Scientist: The target is a DEAD/DEAH box helicase family protein from Bradyrhizobium, possibly a single domain of it: MDQPSLFSQSEPPRQFLRPALEVVRTVSVGQIRHVLDQGGPCEMVLLGEVSASPKRSEPTYRLSTGETVVVTARAQVELPTGIDGVLRNLGDGRFKWLRHRRLKAFEEAVAREGWAGVARKQAREWSGQFSFRAEGERSQALRPPQVGALHAVGAHWSLFSQPATVVMPTGTGKTETMLSILAAYDPAPLLVIVPSDPLRAQIARKFTTFGLLRTLEVLAHNVPNPIVGIVSNLNGRSKTTSRAILPWFGLSI

The starting design is a 64-residue minibinder: MKEYDFKKQKNNLQIKEPDDDDLPTDEEKEEAYKAAKEYIELLIKFNPDLDIDELTIIIDVDKV

Modelled complex:
Amino acid sequence: MDQPSLFSQSEPPRQFLRPALEVVRTVSVGQIRHVLDQGGPCEMVLLGEVSASPKRSEPTYRLSTGETVVVTARAQVELPTGIDGVLRNLGDGRFKWLRHRRLKAFEEAVAREGWAGVARKQAREWSGQFSFRAEGERSQALRPPQVGALHAVGAHWSLFSQPATVVMPTGTGKTETMLSILAAYDPAPLLVIVPSDPLRAQIARKFTTFGLLRTLEVLAHNVPNPIVGIVSNLNGRSKTTSRAILPWFGLSI
Amino acid sequence: MKEYDFKKQKNNLQIKEPDDDDLPTDEEKEEAYKAAKEYIELLIKFNPDLDIDELTIIIDVDKV
């Protein structure tokens, strides 16, 4: 199948930074940024044109993510049938999503079921997909202290009415332990509170992909990633010392 | 929503990496609970669709 189109003189793939898929919700004193997908380095290849509105055609590209998107300079373009998203070219090398089928689906689900309902629906898709495996001499998995912590938390939550306290040796993967709690026990909703803005950003990034859990072969590869709400500017008056809050609710549609 | 009490939610936890002492002192725990409580109460007040009875909270208590 090597017969190209009549104009298959292909331009080389164009490099760009695919923007994150996110929804920003403004609350009284701050914002919650719900991240479905972090974005990142990406390529696009011109496919042709498609009608983006009744009287306009816009160029269509295939992304290295497998998405088919329309790219436009205009501020308002509706999502054409069969197209995954509409990117606005801002003219300075940056792009912005105007529309995306996953954002539309997410907003519709939230409108229908609420934030907590969407979170519970997502957690059902992870149910049974996590393995409490510890690394051995020749196998990747969680480290033994992480597996121990997971089982201790589960046992504690079964037996006691007070919060668990987990102390982990330095360098044994506190973040992956928290990711594993999400995957293994399906808390929905989950709120994670961390001590600083830089740590909040780091941990939120890990939550949007389940970090290393698939690489360690303790989470099935086919489950959806969490949707992470990142809370900012929520507290401007308390002497709670500007503690950053990583909002909660890992959700996917 | 009145007052949230972290210590009365069964499915909550704290997580910490040790320094020289393997366990947080009672004072460190209480300080973390107090800070978390204030922040959680603000979050609940401004997020009316939050279901407090279903909420699980993890607090990283290592920050000072």
């Amino acid at each position: 199948m090597d017969q190209p189109s009549l104009f298959s003189q292909s331009e080389p793939p164009r490099q760009f930074l695919r923007p994150a898929l996110e929804v920003v919700r403004t609350v009284s004193v701050g914002q919650i940024r719900h991240v479905l997908d972090q974005g990142g380095p990406c390529e696009m290849v011109l496919l042709g044109e498609v009608s983006a509105s009744p009287k306009r055609s816009e160029p269509t590209y295939r992304l290295s993510t497998g998405e088919t998107v329309v790219v436009t300079a205009r501020a308002q373009v509706e999502l054409p049938t069969g197209i995954d998203g509409v990117l606005r070219n801002l003219g300075d090398g940056r792009f912005k999503w105007l529309r995306h089928r996953r954002l539309k689906a997410f907003e519709e689900a939230v409108a229908r079921e609420g934030w907590a309902g969407v979170a519970r629906k997502q957690a059902r898709e992870w149910s049974g997909q996590f393995s409490f495996r510890a690394e051995g001499e020749r196998s990747q998995a969680l480290r033994p202290p992480q597996v121990g912590a997971l089982h201790a938390v589960g046992a504690h939550w079964s037996l006691f009415s007070q919060p668990a306290t987990v102390v982990m040796p330095t360098g044994t993967g506190k973040t992956e332990t928290m990711l594993s709690i999400l995957a293994a026990y399906d808390p929905a909703p989950l709120l994670v509170i961390v001590p600083s803005d830089p740590l909040r950003a780091q941990i939120a990034r890990k939550f949007t992909t389940f970090g290393l859990l698939r690489t360690l072969e303790v989470l099935a590869h086919n489950v959806p990633n969490p949707i992470v709400g990142i809370v900012s500017n929520l507290n401007g008056r308390s002497k709670t010392t500007s503690r950053a809050i990583l909002p909660w609710f890992g959700l996917s549609i | 929503m009145k007052e949230y009490d972290f210590k009365k939610q069964k499915n909550n936890l704290q997580i910490k990496e040790p320094d020289d002492d393997d366990l947080p002192t009672d004072e460190e725990k209480e300080e973390a609970y107090k800070a978390a409580k204030e922040y959680i109460e603000l979050l609940i007040k401004f997020n009316p669709d939050l279901d407090i009875d279903e909420l699980t909270i993890i607090i990283d208590v290592d920050k000072v």

Where do the two meet?

Colleague: All the structures and binding outcomes here are computed, and none comes from an experiment. The binder's first strand pairs with the target backbone from Ala164 to Met168, and its second pairs with the stretch from Pro189 to Ile193. Their side chains meet a largely hydrophobic target surface that includes Trp157, Met178 and Ile181, with charged Lys174 nearby. The binder's helix lies against the target around Leu191, Ile193 and Ser238. Any residue numbered above 64 is the target's.

Scientist: Call the best design so far the parent sequence, and compare each candidate with it. What does Ile15→Asn/Leu23→Tyr/Ala36→Ile do?

Colleague: Predicted affinity stays about the same, so the parent sequence stands. In the parent, first-strand Ile15 rests against target Val166, Lys174, Thr177 and Met178, loop residue Leu23 meets Val167, and helix residue Ala36 grazes Ile193. The candidate cannot be placed reliably on the target, so what the new side chains do is unknown.

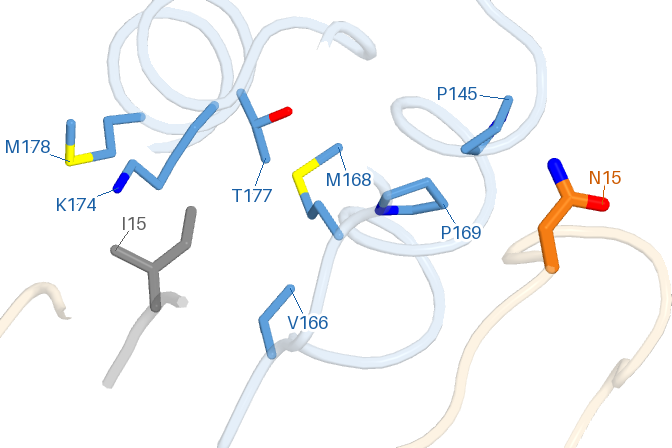
Ile15→Asn, overlaid on the parent's pose near target Val166, Lys174 and Met178, with the old side chain gray, the new one orange and target residues blue. Dashes in these pictures mark polar contacts in a single prediction; the discussion ignores those that don't recur across predictions.

Scientist: What about Lys29→Arg, in the binder's helix?

Colleague: It comes out level in the prediction and is not kept. Both side chains are long and positive, and each only brushes target Thr165.

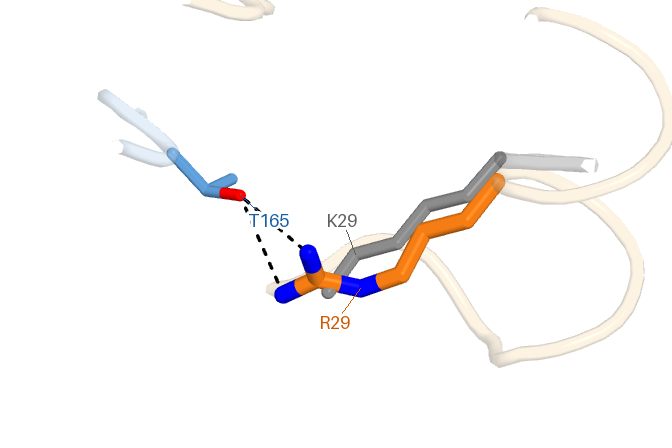
Lys29→Arg beside target Thr165.

Scientist: And Tyr39→Glu, further along that helix?

Colleague: There is no clear predicted gain or loss, and tyrosine stays. Tyr39 lies against target Leu234 and Ile245 and hydrogen-bonds to the Arg243 backbone, whereas glutamate hardly reaches Ser242, Arg243 and Ala244. The contacts do not explain why giving up the ring costs so little.

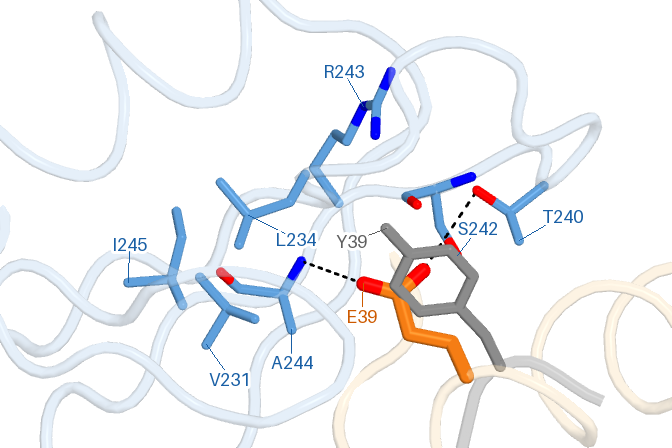
Tyr39→Glu among target Leu234, Ser242, Arg243 and Ile245.

Scientist: How does Leu50→Glu/Ile59→Arg fare?

Colleague: Predicted affinity decreases. In the parent sequence, loop residue Leu50 contacts target Phe249, and second-strand Ile59 contacts Ile193. Putting charges against these hydrophobic partners is plausibly costly, but the candidate has no dependable modelled position, and neither change is tested alone.

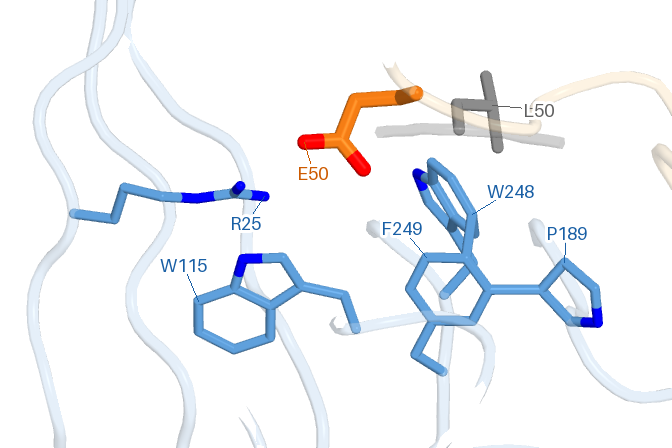
Leu50→Glu, overlaid on the parent's pose near target Pro189, Trp248 and Phe249.

Scientist: What happens with one change in each strand, Leu13→Ile/Asp60→Arg?

Colleague: The prediction is essentially unchanged, and neither is adopted. Leu13 touches target Val153, Trp157 and Ala164, while isoleucine touches Trp157 and Ile181. Arg60 keeps the backbone bond to Ile193 but replaces a salt bridge to Lys174 with a close like charge. It also lies along Met178, Leu199 and Ile203 and hydrogen-bonds to Thr175, which may offset the repulsion.

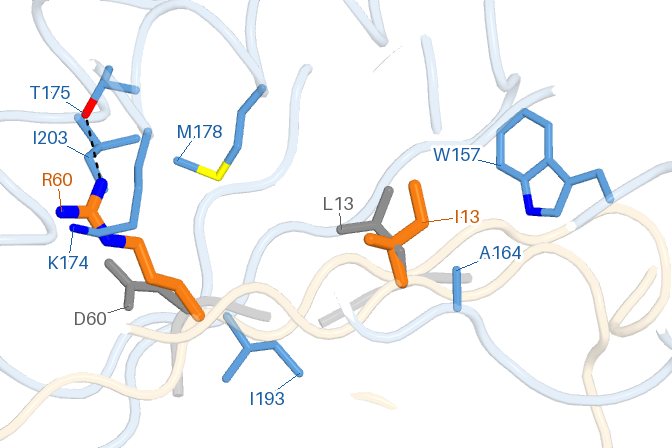
Asp60→Arg and Leu13→Ile with target Trp157, Lys174, Thr175 and Met178.

Scientist: What does Asp22→Ser do in the loop after the first strand?

Colleague: It brings a predicted gain and becomes the parent sequence. Either residue only skims target Val167, so direct contact does not account for it. Elsewhere, binder Glu17 gains a hydrogen bond to the Gly173 backbone, Lys10 reaches Ser161 and Val64 reaches Pro195, while binder Phe46 leaves target Val29. Removing a charge from this very acidic loop may help its neighbours settle.

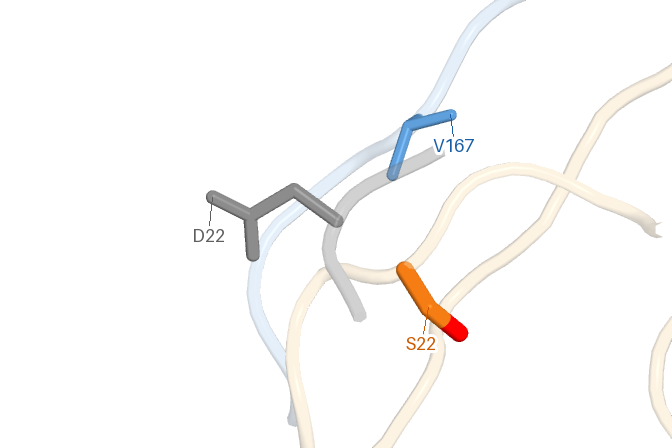
Asp22→Ser beside target Val167.

Scientist: How about Lys10→Glu/Lys16→Asn?

Colleague: That candidate comes out behind in the prediction. Binder loop position 10 still touches target Ser161, and strand position 16 still pairs with Val166 and Met168, though Leu13 loses Trp157. With the direct contacts preserved, the cause is unclear. One possibility is that an already acidic binder suffers from becoming more negative.

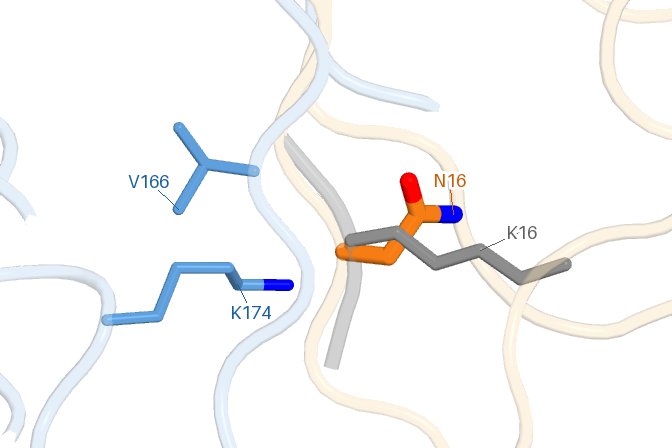
Lys16→Asn near target Val166 and Lys174.

Scientist: And Asn11→Glu/Glu17→Ser/Glu54→Asp?

Colleague: This is a predicted loss. Binder position 11 gives up target Trp157. Glu17 lies against Thr170 and Lys174 and hydrogen-bonds to the backbone from Gly171 to Gly173, whereas serine holds no lasting contact. In the loop before the second strand, the shorter Asp54 lacks the salt bridge that Glu54 makes with Arg120. Any of these could contribute.

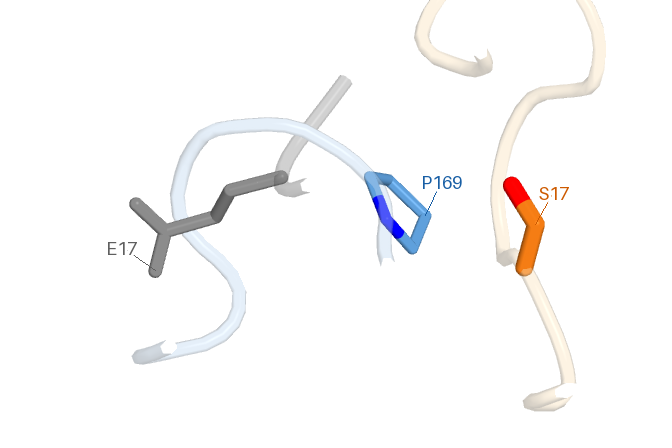
Glu17→Ser near target Pro169, with the parent binder overlaid on the new pose.

Scientist: What comes of Gln14→His/Lys16→Gln, both in the first strand?

Colleague: Predicted affinity holds steady, so the parent sequence remains. Backbone pairing with target Ala164, Val166 and Met168 persists, as it can with many side chains. His14 adds contact with Thr165 and Gln16 with Val167, perhaps balanced by contacts lost at binder Phe6, Leu13 and Pro24. A positive charge at position 16 appears dispensable here.

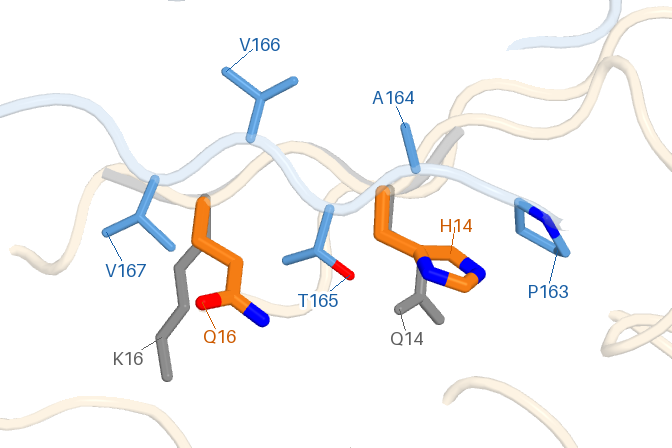
Gln14→His and Lys16→Gln along target Pro163 to Val167.

Scientist: What is the effect of Ile58→Val, in the second strand?

Colleague: Predicted affinity decreases. Isoleucine fits against target Met178, Ile181 and Leu190. Valine keeps the backbone bonds to Leu191 and Ile193, but its side chain reaches only Met178. As this is the sole change, it suggests that removing even one carbon leaves that hydrophobic patch underfilled.

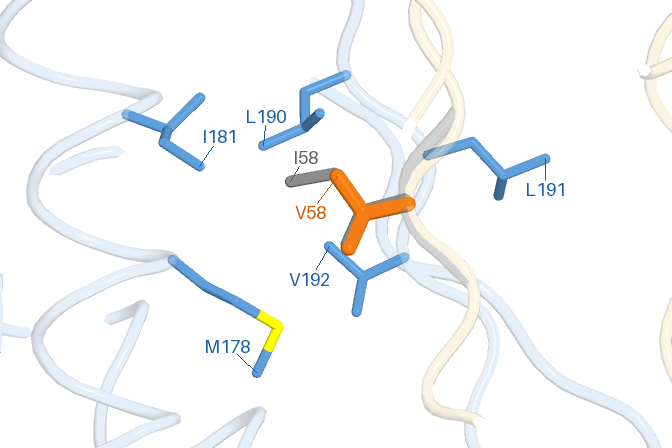
Ile58→Val among target Met178, Ile181 and Leu190.

Scientist: Where does Gln14→Ile/Asp62→Ser land?

Colleague: Far ahead in the prediction, and both changes enter the parent sequence. Ile14 keeps the backbone bonds to target Ala164 and Val166, and loop residue Ser62 hydrogen-bonds to Lys174 in place of a salt bridge. Among other shifts, binder Leu13 trades Trp157 for Thr165, and Tyr39 gains Ser242. Isoleucine branches close to the backbone and favors strands, so it may steady the pairing, while serine trims the negative charge. Their shares of the gain cannot be separated.

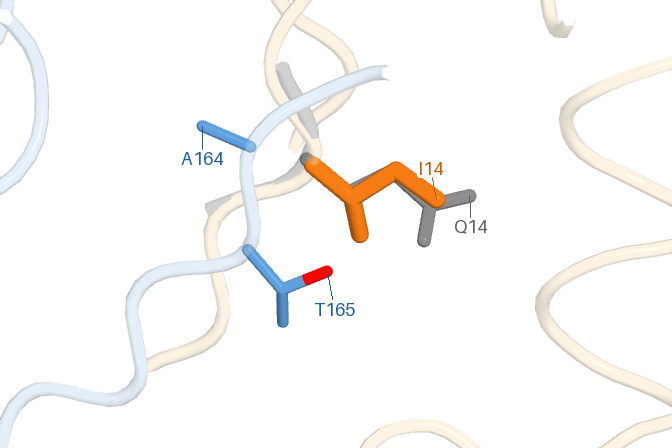
Gln14→Ile beside target Ala164 and Thr165.

Scientist: What about Glu17→Asp?

Colleague: The prediction shows little difference, and glutamate is retained. Binder Glu17 contacts target Thr170 and Lys174 and bonds to the Gly171 backbone. The shorter aspartate forms a salt bridge with Lys174 instead, and binder Pro18 loses its bond to Thr170. The two arrangements seem to be a fair exchange.

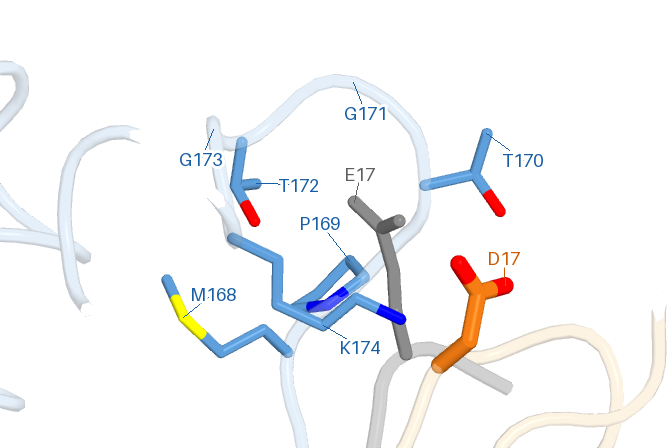
Glu17→Asp beside the target stretch from Met168 to Lys174.

Scientist: And Leu55→Gly, just before the second strand?

Colleague: The predicted loss is large. Leucine rests on target Pro189, whereas glycine makes a backbone bond to Ala188, and the binder shifts on the target. Binder Ile57 now meets Trp157 and Pro187, while Leu13, Ile15 and Glu17 lose their respective contacts with Thr165, Val166 and Gly171. Leucine probably helps position the strand, a job that flexible glycine has no side chain to do.

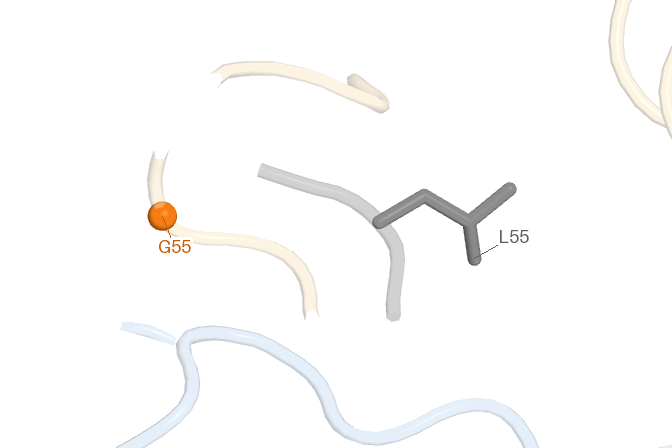
Leu55→Gly, with the parent binder overlaid on the new pose.

Scientist: How does Leu13→Val compare?

Colleague: It roughly ties in the prediction, so leucine stays. Leu13 contacts target Val153, Ala164, Thr165 and Val166, while valine leans on Trp157. As with isoleucine earlier, a different hydrophobic side chain seems able to find its own partner on this surface.

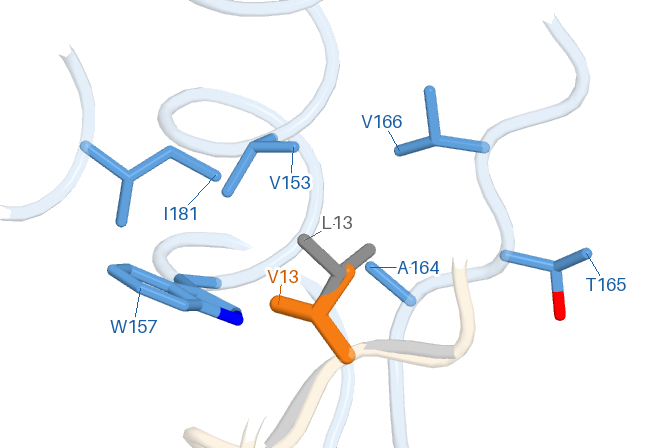
Leu13→Val among target Val153, Trp157, Ala164 and Val166.

Scientist: What does Pro18→Thr/Ile40→Val/Ile59→Val give?

Colleague: Predicted affinity increases, and this becomes the parent sequence. Pro18 touches target Val167 and bonds to Thr170, whereas Thr18 pairs backbone to backbone with both Met168 and Thr170. Proline has no amide hydrogen to donate, so replacing it may extend the first strand's pairing. Helix position 40 has no stable target contact before or after, and Val59 still meets Ile193. No change is isolated, so the credit stays with the group.

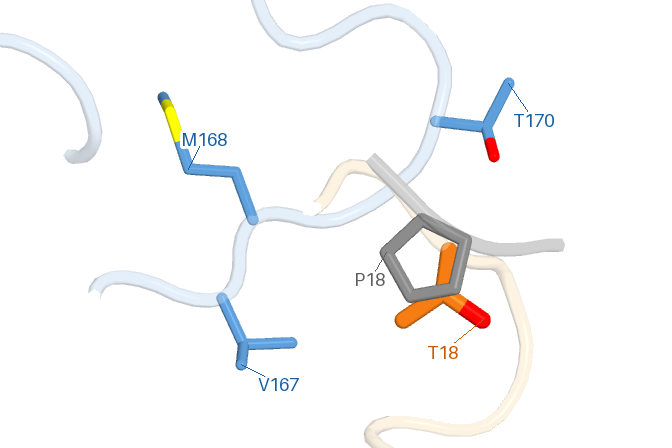
Pro18→Thr beside target Val167, Met168 and Thr170.

Scientist: What happens with Leu13→Lys/Leu42→Val?

Colleague: The candidate falls behind in the prediction. Lys13 keeps target Val153 but exchanges Ala164, Thr165 and Val166 for Trp157 and Ile181, placing a charge among hydrophobic groups. In the helix, Val42 keeps target Asn233 but loses target Val29. Binder Asn12 and Thr56 also lose contacts with Trp157. Partly burying the lysine is a plausible cost, though the smaller helix residue may matter too.

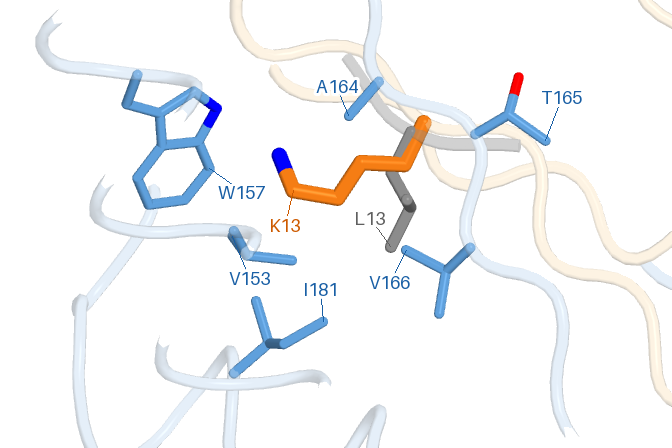
Leu13→Lys among target Val153, Trp157 and Ile181.

Scientist: And Thr18→Ile?

Colleague: Predicted affinity is about the same, and threonine stays. Isoleucine keeps the backbone bond to target Met168 and loses the one to Thr170, whose backbone now bonds to binder Asp19. This fits the idea that a backbone free to pair matters more here than threonine's hydroxyl.

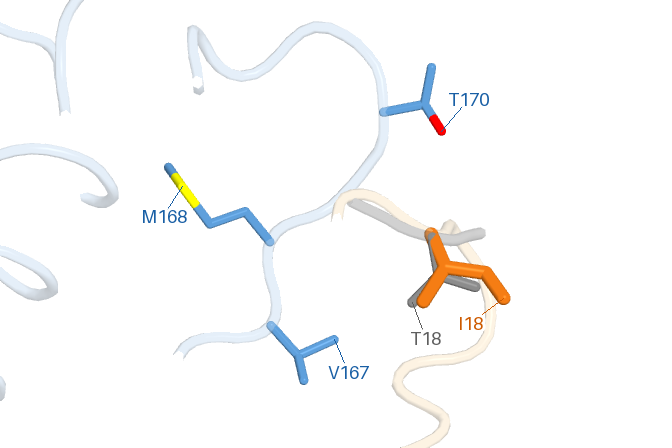
Thr18→Ile beside target Val167, Met168 and Thr170.

Scientist: Which design is best overall?

Colleague: The one carrying Gln14→Ile/Pro18→Thr/Asp22→Ser/Ile40→Val/Ile59→Val/Asp62→Ser. It comes out far ahead of the start in the prediction, with a confidently modelled interface. Its sequence is: MKEYDFKKQKNNLIIKETDDDSLPTDEEKEEAYKAAKEYVELLIKFNPDLDIDELTIIVDVSKV

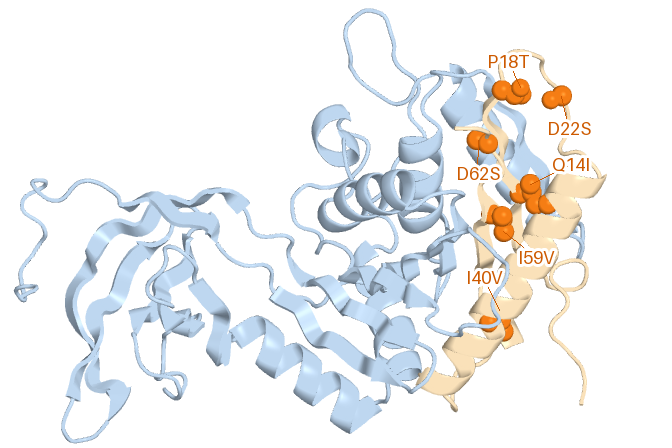
The whole final complex, with the target pale blue, the binder pale orange and side chains that differ from the start as orange spheres.

Scientist: So what does this target want from a binder?

Colleague: The predictions favor two strands paired with the target backbone, one along Ala164 to Thr170 and the other along Pro189 to Ile193. The clearest side-chain preferences are for hydrophobic bulk, with binder Leu55 on target Pro189 and Ile58 against Met178, Ile181 and Leu190. Binder position 13 accepts leucine or valine, and apparently isoleucine. Position 17 takes either acidic residue near target Lys174, and position 18 takes threonine or isoleucine. In the best design's helix, Tyr39, Leu42, Leu43 and Phe46 add further packing, although the tyrosine is replaceable.

The predictions also favor serine over aspartate at binder position 22, and Ile14 together with Ser62. They argue against glycine at 55 and valine at 58. Less certainly, since those changes come in groups, they argue against charges at the hydrophobic positions 13, 50 and 59, and against stripping the contacts of Asn11, Glu17 and Glu54 together.